# A nanobody against a phosphoadenosine phosphosulphate reductase domain-containing protein

The starting design is a nanobody set against a Pseudomonadota phosphoadenosine phosphosulphate reductase domain-containing protein. All structures and outcomes here are computed predictions, untested by experiment.

Target: MRDPFKIEQPTCISFSGGRTSAYMLWRVLQANGGLPADAVVCFANTGKEVEATLRFVRDCAEHWQVPIHWLEYRPIEPGFVVVDFDTASRAGEPFEMLVRKRQYLPNPVARGCH

Starting nanobody: QVQLQESGGGLVQAGGSLRLSCAASGNTSSIAYLGWYRQAPGKEREFVAGILAVLTTYADSVKGRFTISRDNAKNTVYLQMNSLKPEDTAVYYCAAILTGSADIYWGQGTQVTVSS

Modelled complex:
């Protein structure tokens, strides 16, 4: 059985800022001796997270010395923007824009992180 | 605050190759994402390939034929297009997303024409 936490190809790792995703990321880091050069960690911000979750995502990136890319949905191409802790939506704007679109528009980059 | 300039388009026979370049200038240190998009006459603009940090993603129609890459020293992203088909004929646009900006930056496009 192969090690499910070993990274052997370009990979997007979804990080939700929850306890389970933090454990999964930690396991990946342990199995690979840090974040492999061909792996990317992404946090999809809906704007509906509590502030403690945002702080936890920021703190995990600092503690593990791992870049975490913060993505937010937008209804126009390319379908997303990249933010950080200071610029991240906190009033649900990405979620509201997605609901108003009425149509689920898969973003190839964001889908690659699932 | 970022300007993008595409180059490398032209006329090529089916089965041939082209390499597109997108040179970025301005606040290039904040660029988080660079992507290639294309628009054929009378059709909607569609995703071709994108790069976020080290992650590359491709549209199904170009997988195995096109390769996106970047040269950070030159602030340039490339699209290597091999095994070109007439249906690849389009204007190709470069797009950039900067961290923390609501704006999406587009180049003016470069024409690629693949003759049969």
């Amino acid at each position: 059985m192969r090690d499910p936490f070993k990274i052997e190809q370009p990979t997007c790792i979804s990080f939700s800022g929850g306890r389970t995703s933090a454990y999964m990321l930690w396991r990946v880091l342990q199995a690979n001796g840090g974040l492999p050069a061909d792996a990317v960690v992404c946090f999809a911000n809906t704007g509906k997270e509590v502030e403690a979750t945002l702080r936890f995502v920021r703190d995990c990136a600092e503690h593990w010395q791992v870049p975490i890319h913060w993505l937010e949905y937008r209804p126009i191409e390319p379908g997303f923007v990249v933010v950080d802790f200071d610029t991240a939506s906190r009033a649900g704007e990405p979620f509201e824009m997605l609901v108003r679109k009425r149509q689920y528009l898969p973003n190839p980059v964001a889908r690659g992180c699932h | 605050q970022v300007q993008l300039q595409e180059s490398g388009g032209g006329l090529v026979q089916a089965g041939g190759s082209l390499r597109l370049s997108c040179a970025a200038s301005g606040n290039t240190s904040s660029i988080a994402y660079l992507g290639w998009y294309r628009q054929a006459p009378g059709k909607e603009r569609e995703f071709v390939a994108g790069i976020l940090a080290v992650l590359t993603t491709y549209a199904d129609s170009v997988k195995g034929r096109f390769t996106i890459s970047r040269d950070n020293a030159k602030n340039t992203v490339y699209l290597q297009m091999n095994s070109l088909k007439p249906e690849d004929t389009a204007v190709y646009y470069c797009a950039a997303i900067l961290t923390g900006s609501a704006d999406i930056y587009w180049g003016q496009g470069t024409q690629v024409t693949v003759s049969s």

Numbering is sequential along each chain. The nanobody's CDR1 and CDR3 cover the target's P78, F80, V81 and V82, and G100 hydrogen-bonds to target V82, backbone to backbone. CDR2 rests on the target's C12, D38, L71, P108 and V109, while framework Y37 and W106 meet target E77.

Each step mutates the template, the best design so far, and is compared with it.

## Y33W

What happens when this CDR1 tyrosine becomes tryptophan?

The modelled interface improves, and W33 enters the template. Y33 lay against the target's P78, F80 and V109; W33 keeps only P78 and F80, which its broader ring may cover better. Binder Y37 gains a hydrogen bond to target E77 and binder T99 reaches target V83, although I97 and W106 lose target V81 and E77, respectively.

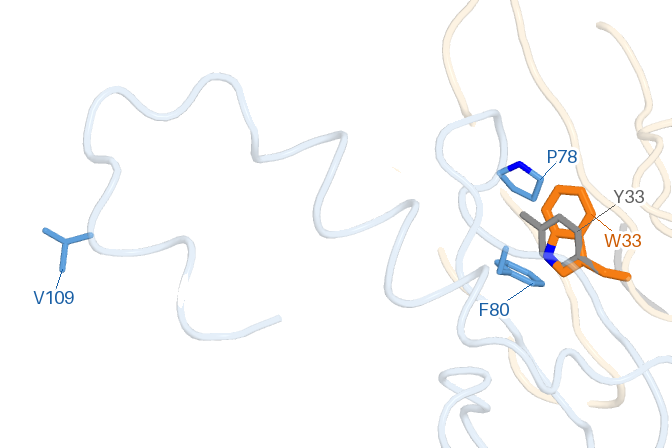
Y33W beside target P78, F80 and V109, with the old side chain gray, the new one orange and the target blue. Each close-up shows one of several predicted models, with close polar atoms joined by dashes; a bond that most other predictions lack is treated as absent in the text.

## D103E

Does lengthening this acidic CDR3 side chain matter?

Predicted binding is essentially unchanged, so D103 stays. Neither residue makes lasting contact with the target, and the charge is the same.

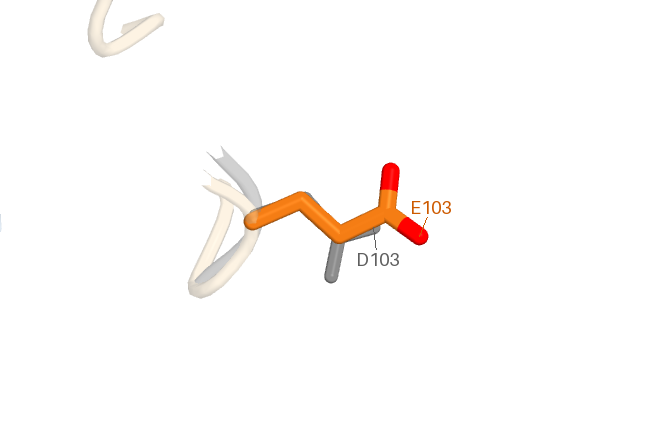
D103E, with no target residue near enough to draw.

## I97R

How does arginine fare in place of this CDR3 isoleucine?

It is predicted to weaken binding and is dropped. I97 sat against the target's P78, F80 and V82, whereas R97 touches V81 and hydrogen-bonds to the backbone of E77 and F80. Binder Y37 also shifts its hydrogen bond from target E77's side chain to its backbone. The new polar bonds probably cannot repay the lost hydrophobic packing.

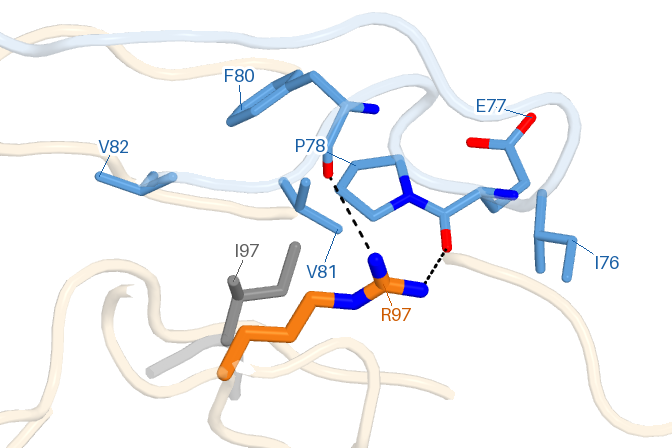
I97R near target E77, P78, F80, V81 and V82.

## V54T + L98F

What comes of threonine in CDR2 with phenylalanine in CDR3?

The modelled interface holds about level, and the template stands. V54 leaned on target D38, while the similarly shaped T54 only grazes A37, D38 and V40. Position 98 just brushes target V82 with either side chain, so the ring finds little to cover.

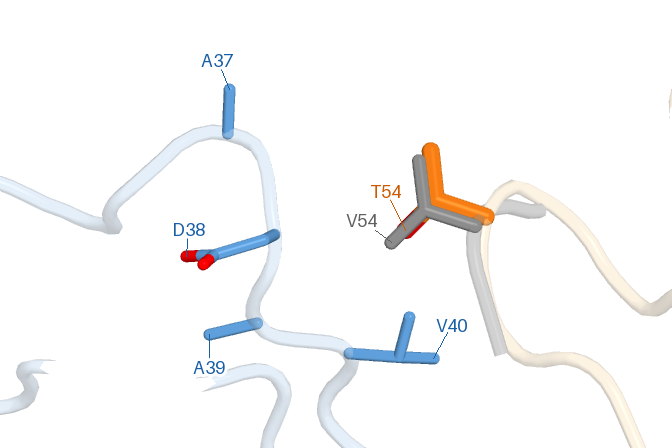
V54T near target A37, D38 and V40.

## L98F + G100K

And if L98F comes with lysine at CDR3 position 100?

The design is far less likely to bind, by the model, and is discarded. F98 again skims target V82. K100 keeps the backbone bond to V82, touches target T87 and forms a salt bridge with D84, but binder T99 loses target V83. Since L98F was tolerated in the previous pair, suspicion falls on the lysine.

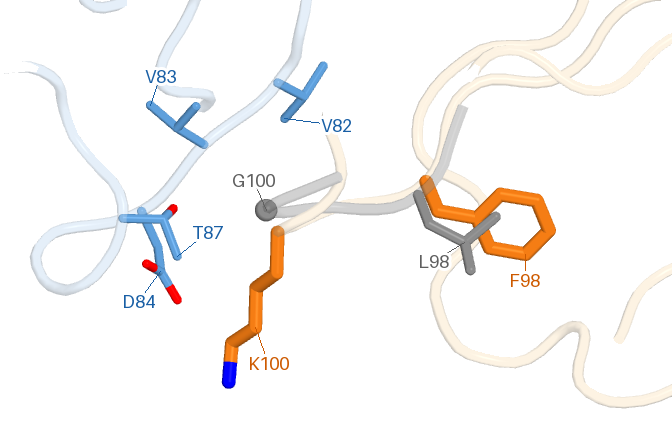
L98F + G100K near target V82, V83, D84 and T87.

## T99N + G100D

What do asparagine and aspartate do at these adjacent CDR3 positions?

The modelled interface deteriorates sharply, and neither is kept. T99 lay against target V82 and V83, with G100 bonded to V82's backbone; now the nanobody cannot be placed reliably. Aspartate might be repelled by target D84, but the two mutations' effects cannot be separated.

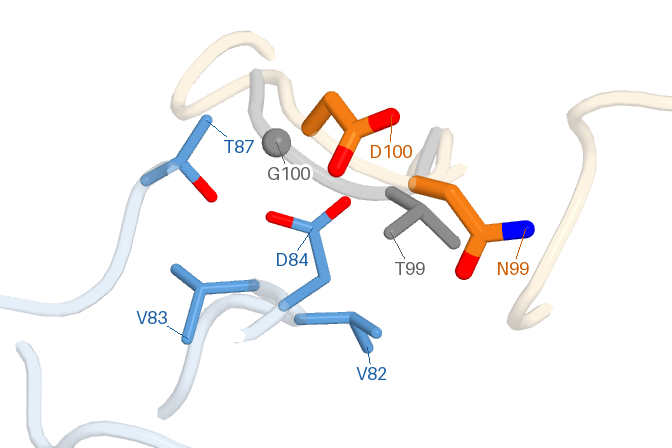
T99N + G100D near target V82, V83, D84 and T87.

## L52F + G100S

What follows from an aromatic ring in CDR2 and serine in CDR3?

Predicted binding weakens greatly, leaving the template as it is. F52 settles against the target's C42, H69 and L71, which L52 only brushed. S100 keeps the backbone bond and adds a hydrogen bond to target D84. However, binder I97 loses target V82 and T99 loses V83, suggesting that one or both mutations disturb CDR3's seating.

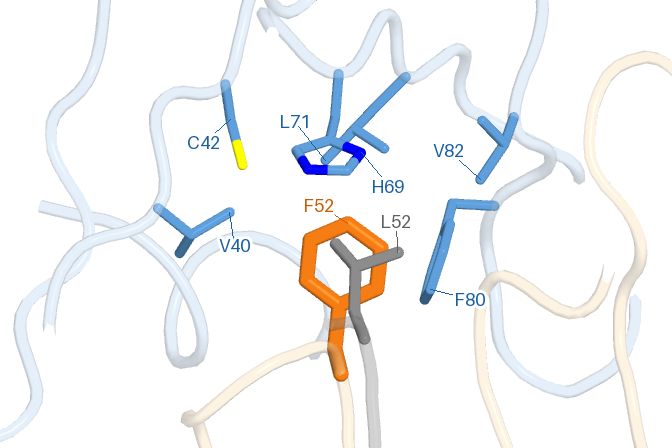
L52F near target C42, H69 and L71.

## T99N + G100M

How does N99 do beside an uncharged methionine?

Binding is predicted to be much weaker, and the pair is rejected. No dependable arrangement emerges to replace the T99 and G100 contacts with target V82 and V83. Charge repulsion cannot explain this case; losing the threonine, the glycine or both may be the cause.

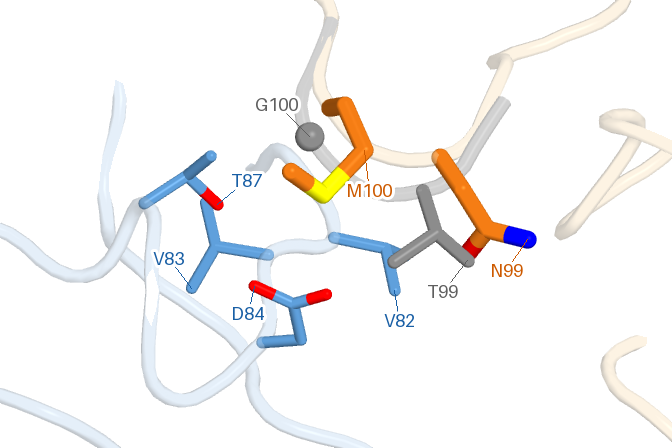
T99N + G100M near target V82, V83, D84 and T87.

## W33R

Can arginine stand in for the CDR1 tryptophan?

By the model, binding becomes far less likely, so W33 remains. Its ring covered target P78 and F80, and with arginine no reliable complex is found. A flexible, charged side chain seems poorly suited to this nonpolar patch.

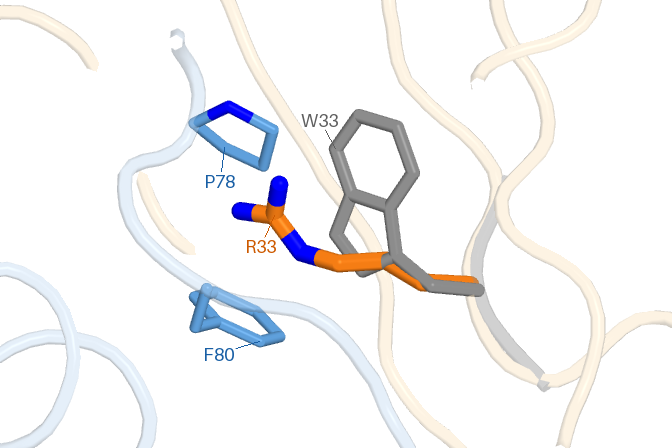
W33R beside target P78 and F80.

## V54S + A102Q

What is the effect of serine in CDR2 with glutamine in CDR3?

The pair is predicted to strengthen binding, and both join the template. S54 trades valine's contact with target D38 for a hydrogen bond to the backbone of A37. Where A102 hardly reached target V81, Q102 hydrogen-bonds to R74. Each plausibly satisfies a polar group on a target loop, but neither can be credited alone.

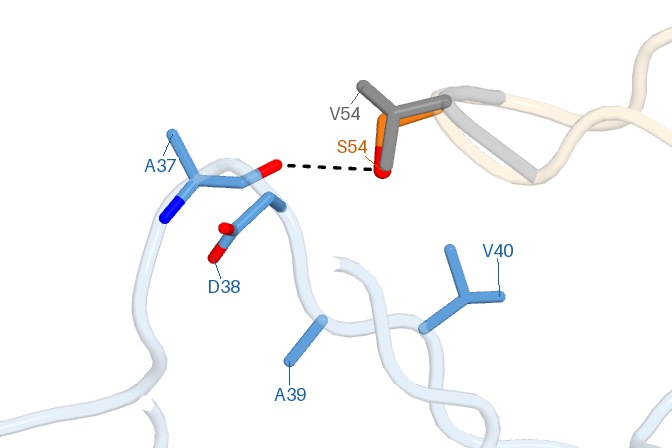
V54S near target A37 and D38.

## L52M + T99H

What about methionine in CDR2 with histidine in CDR3?

The modelled interface deteriorates badly, and neither is adopted. M52 keeps leucine's contact with target H69 and adds L71, while binder L55 loses target V40. H99 touches target V82 instead of V83 and D84, where T99 sat. The ring may fit poorly there, though either mutation could be responsible.

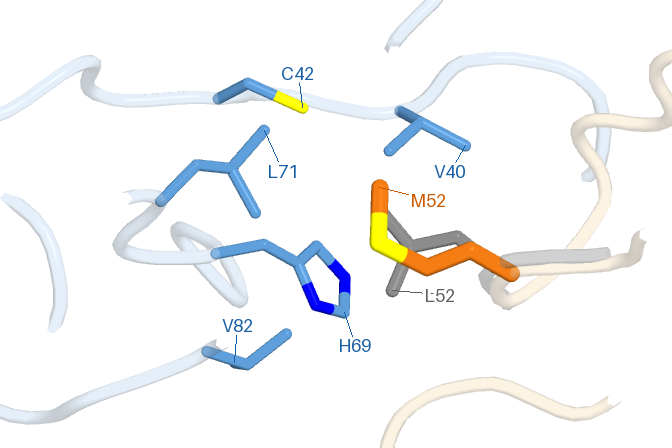
L52M near target V40, H69 and L71.

## I97L

Does moving a branch on this CDR3 side chain make a difference?

The design becomes more likely to bind, by the model, and L97 is carried forward. Leucine retains target P78 and F80 and gives up V82. The contacts alone do not explain the gain; its shape may simply fit better.

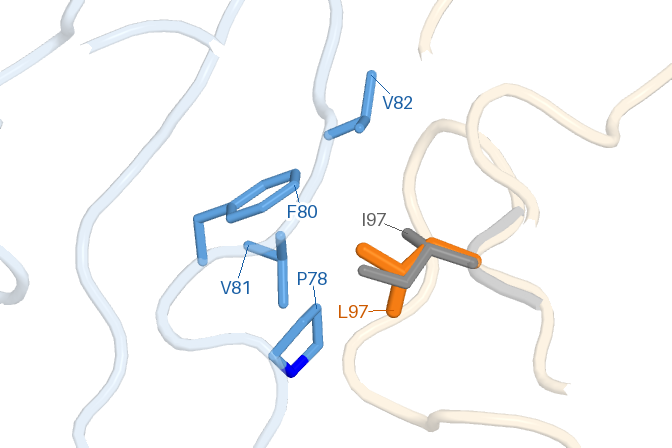
I97L beside target P78, F80 and V82.

## G100R

What does arginine do at position 100, with nothing else changed?

It weakens predicted binding, so glycine stays. R100 preserves the backbone bond to target V82, touches T87 and forms salt bridges with D84 and D86, yet binder T99 loses target V83 and D84. K100 and S100 also came with loss of the V83 contact, suggesting that a side chain here unseats its neighbour.

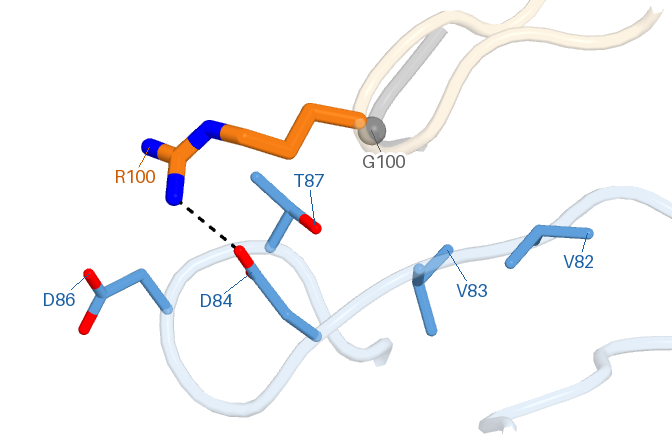
G100R near target V82, D84, D86 and T87.

## L55F

How does a larger hydrophobic residue fare at this CDR2 position?

The predicted binding hardly moves, and L55 is retained. F55 keeps leucine's contacts with target C12 and V40 and extends to P10 and T11. That extra surface apparently adds little.

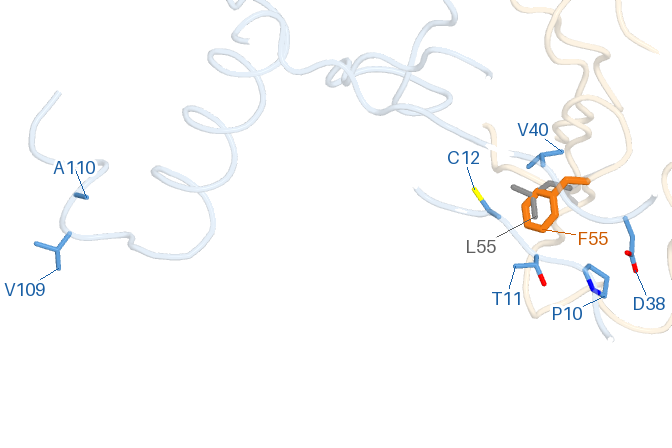
L55F near target P10, T11, C12 and V40.

## A53P

What happens when proline enters CDR2?

The modelled interface deteriorates, and alanine is kept. A53 only skimmed target V40 and H69. P53 presses on H69, but binder L52 loses that contact, perhaps because proline's rigid backbone reshapes the loop.

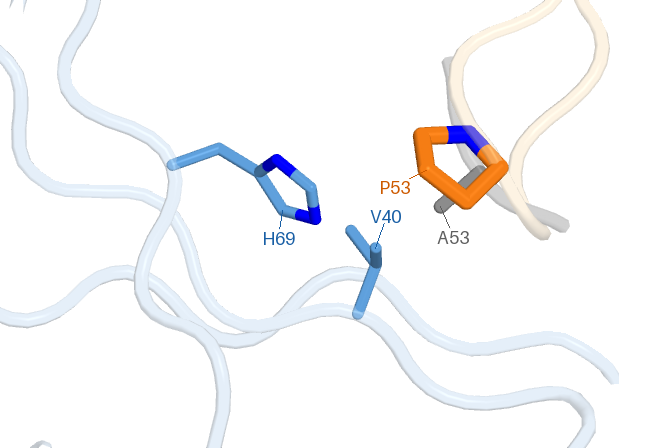
A53P near target V40 and H69.

## A32T + T57L

What results from larger residues in both CDR1 and CDR2?

The model makes this design much less likely to bind, and it is set aside. T32 touches target V82 as alanine did. L57 lacks threonine's contact with target V109, and binder L52 loses target H69. The losses point to CDR2, although crowding by T32 cannot be excluded.

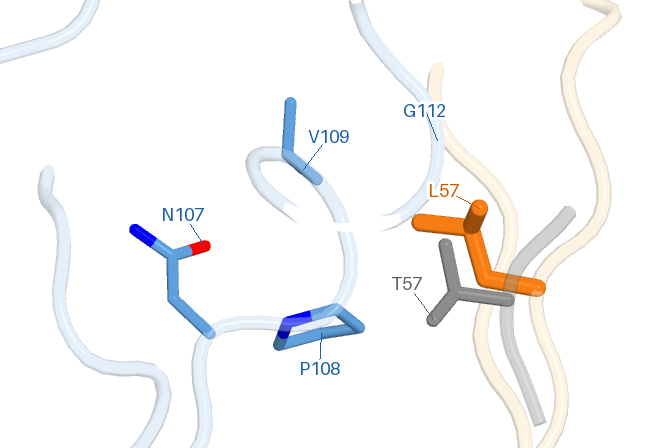
T57L near target P108 and V109.

## The resulting design

The best design carries Y33W + V54S + I97L + A102Q. Its interface is modelled with confidence, and it is predicted to bind far better than the start.

Final nanobody: QVQLQESGGGLVQAGGSLRLSCAASGNTSSIAWLGWYRQAPGKEREFVAGILASLTTYADSVKGRFTISRDNAKNTVYLQMNSLKPEDTAVYYCAALLTGSQDIYWGQGTQVTVSS

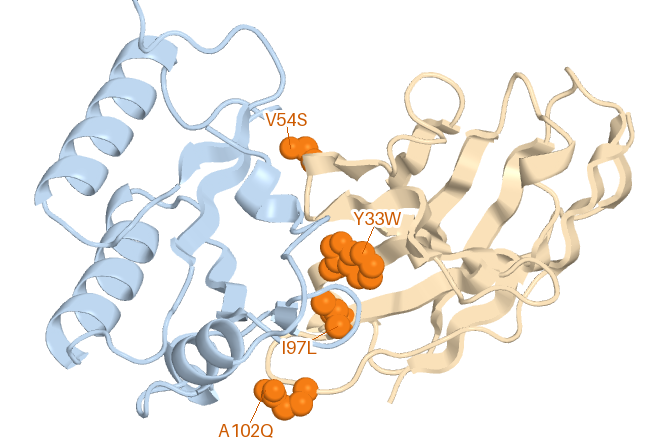
The final complex, with the target pale blue, the binder pale orange and side chains that differ from the start as orange spheres.

## What this target wants

The predictions favor hydrophobic cover for the target's P78 and F80, with tryptophan at binder position 33 and leucine at 97, supported by I104. Arginine is disfavored at both 33 and 97.

Along target V82 to D84, they favor keeping binder A32, T99 and G100, with its backbone hydrogen bond. Every design that replaced the glycine was predicted to bind worse, even with new salt bridges, though only G100R was tried alone.

In CDR2, the favored design keeps L52 against target H69 and L71, L55 against C12 and V40, and T57 against V109. Proline at 53 is best avoided, and extra bulk at 55 brings no predicted gain.

Around these nonpolar contacts, the predictions favor uncharged hydrogen-bonding side chains: binder Y37 to target E77 and, as a pair, binder S54 to the backbone of target A37 and binder Q102 to target R74.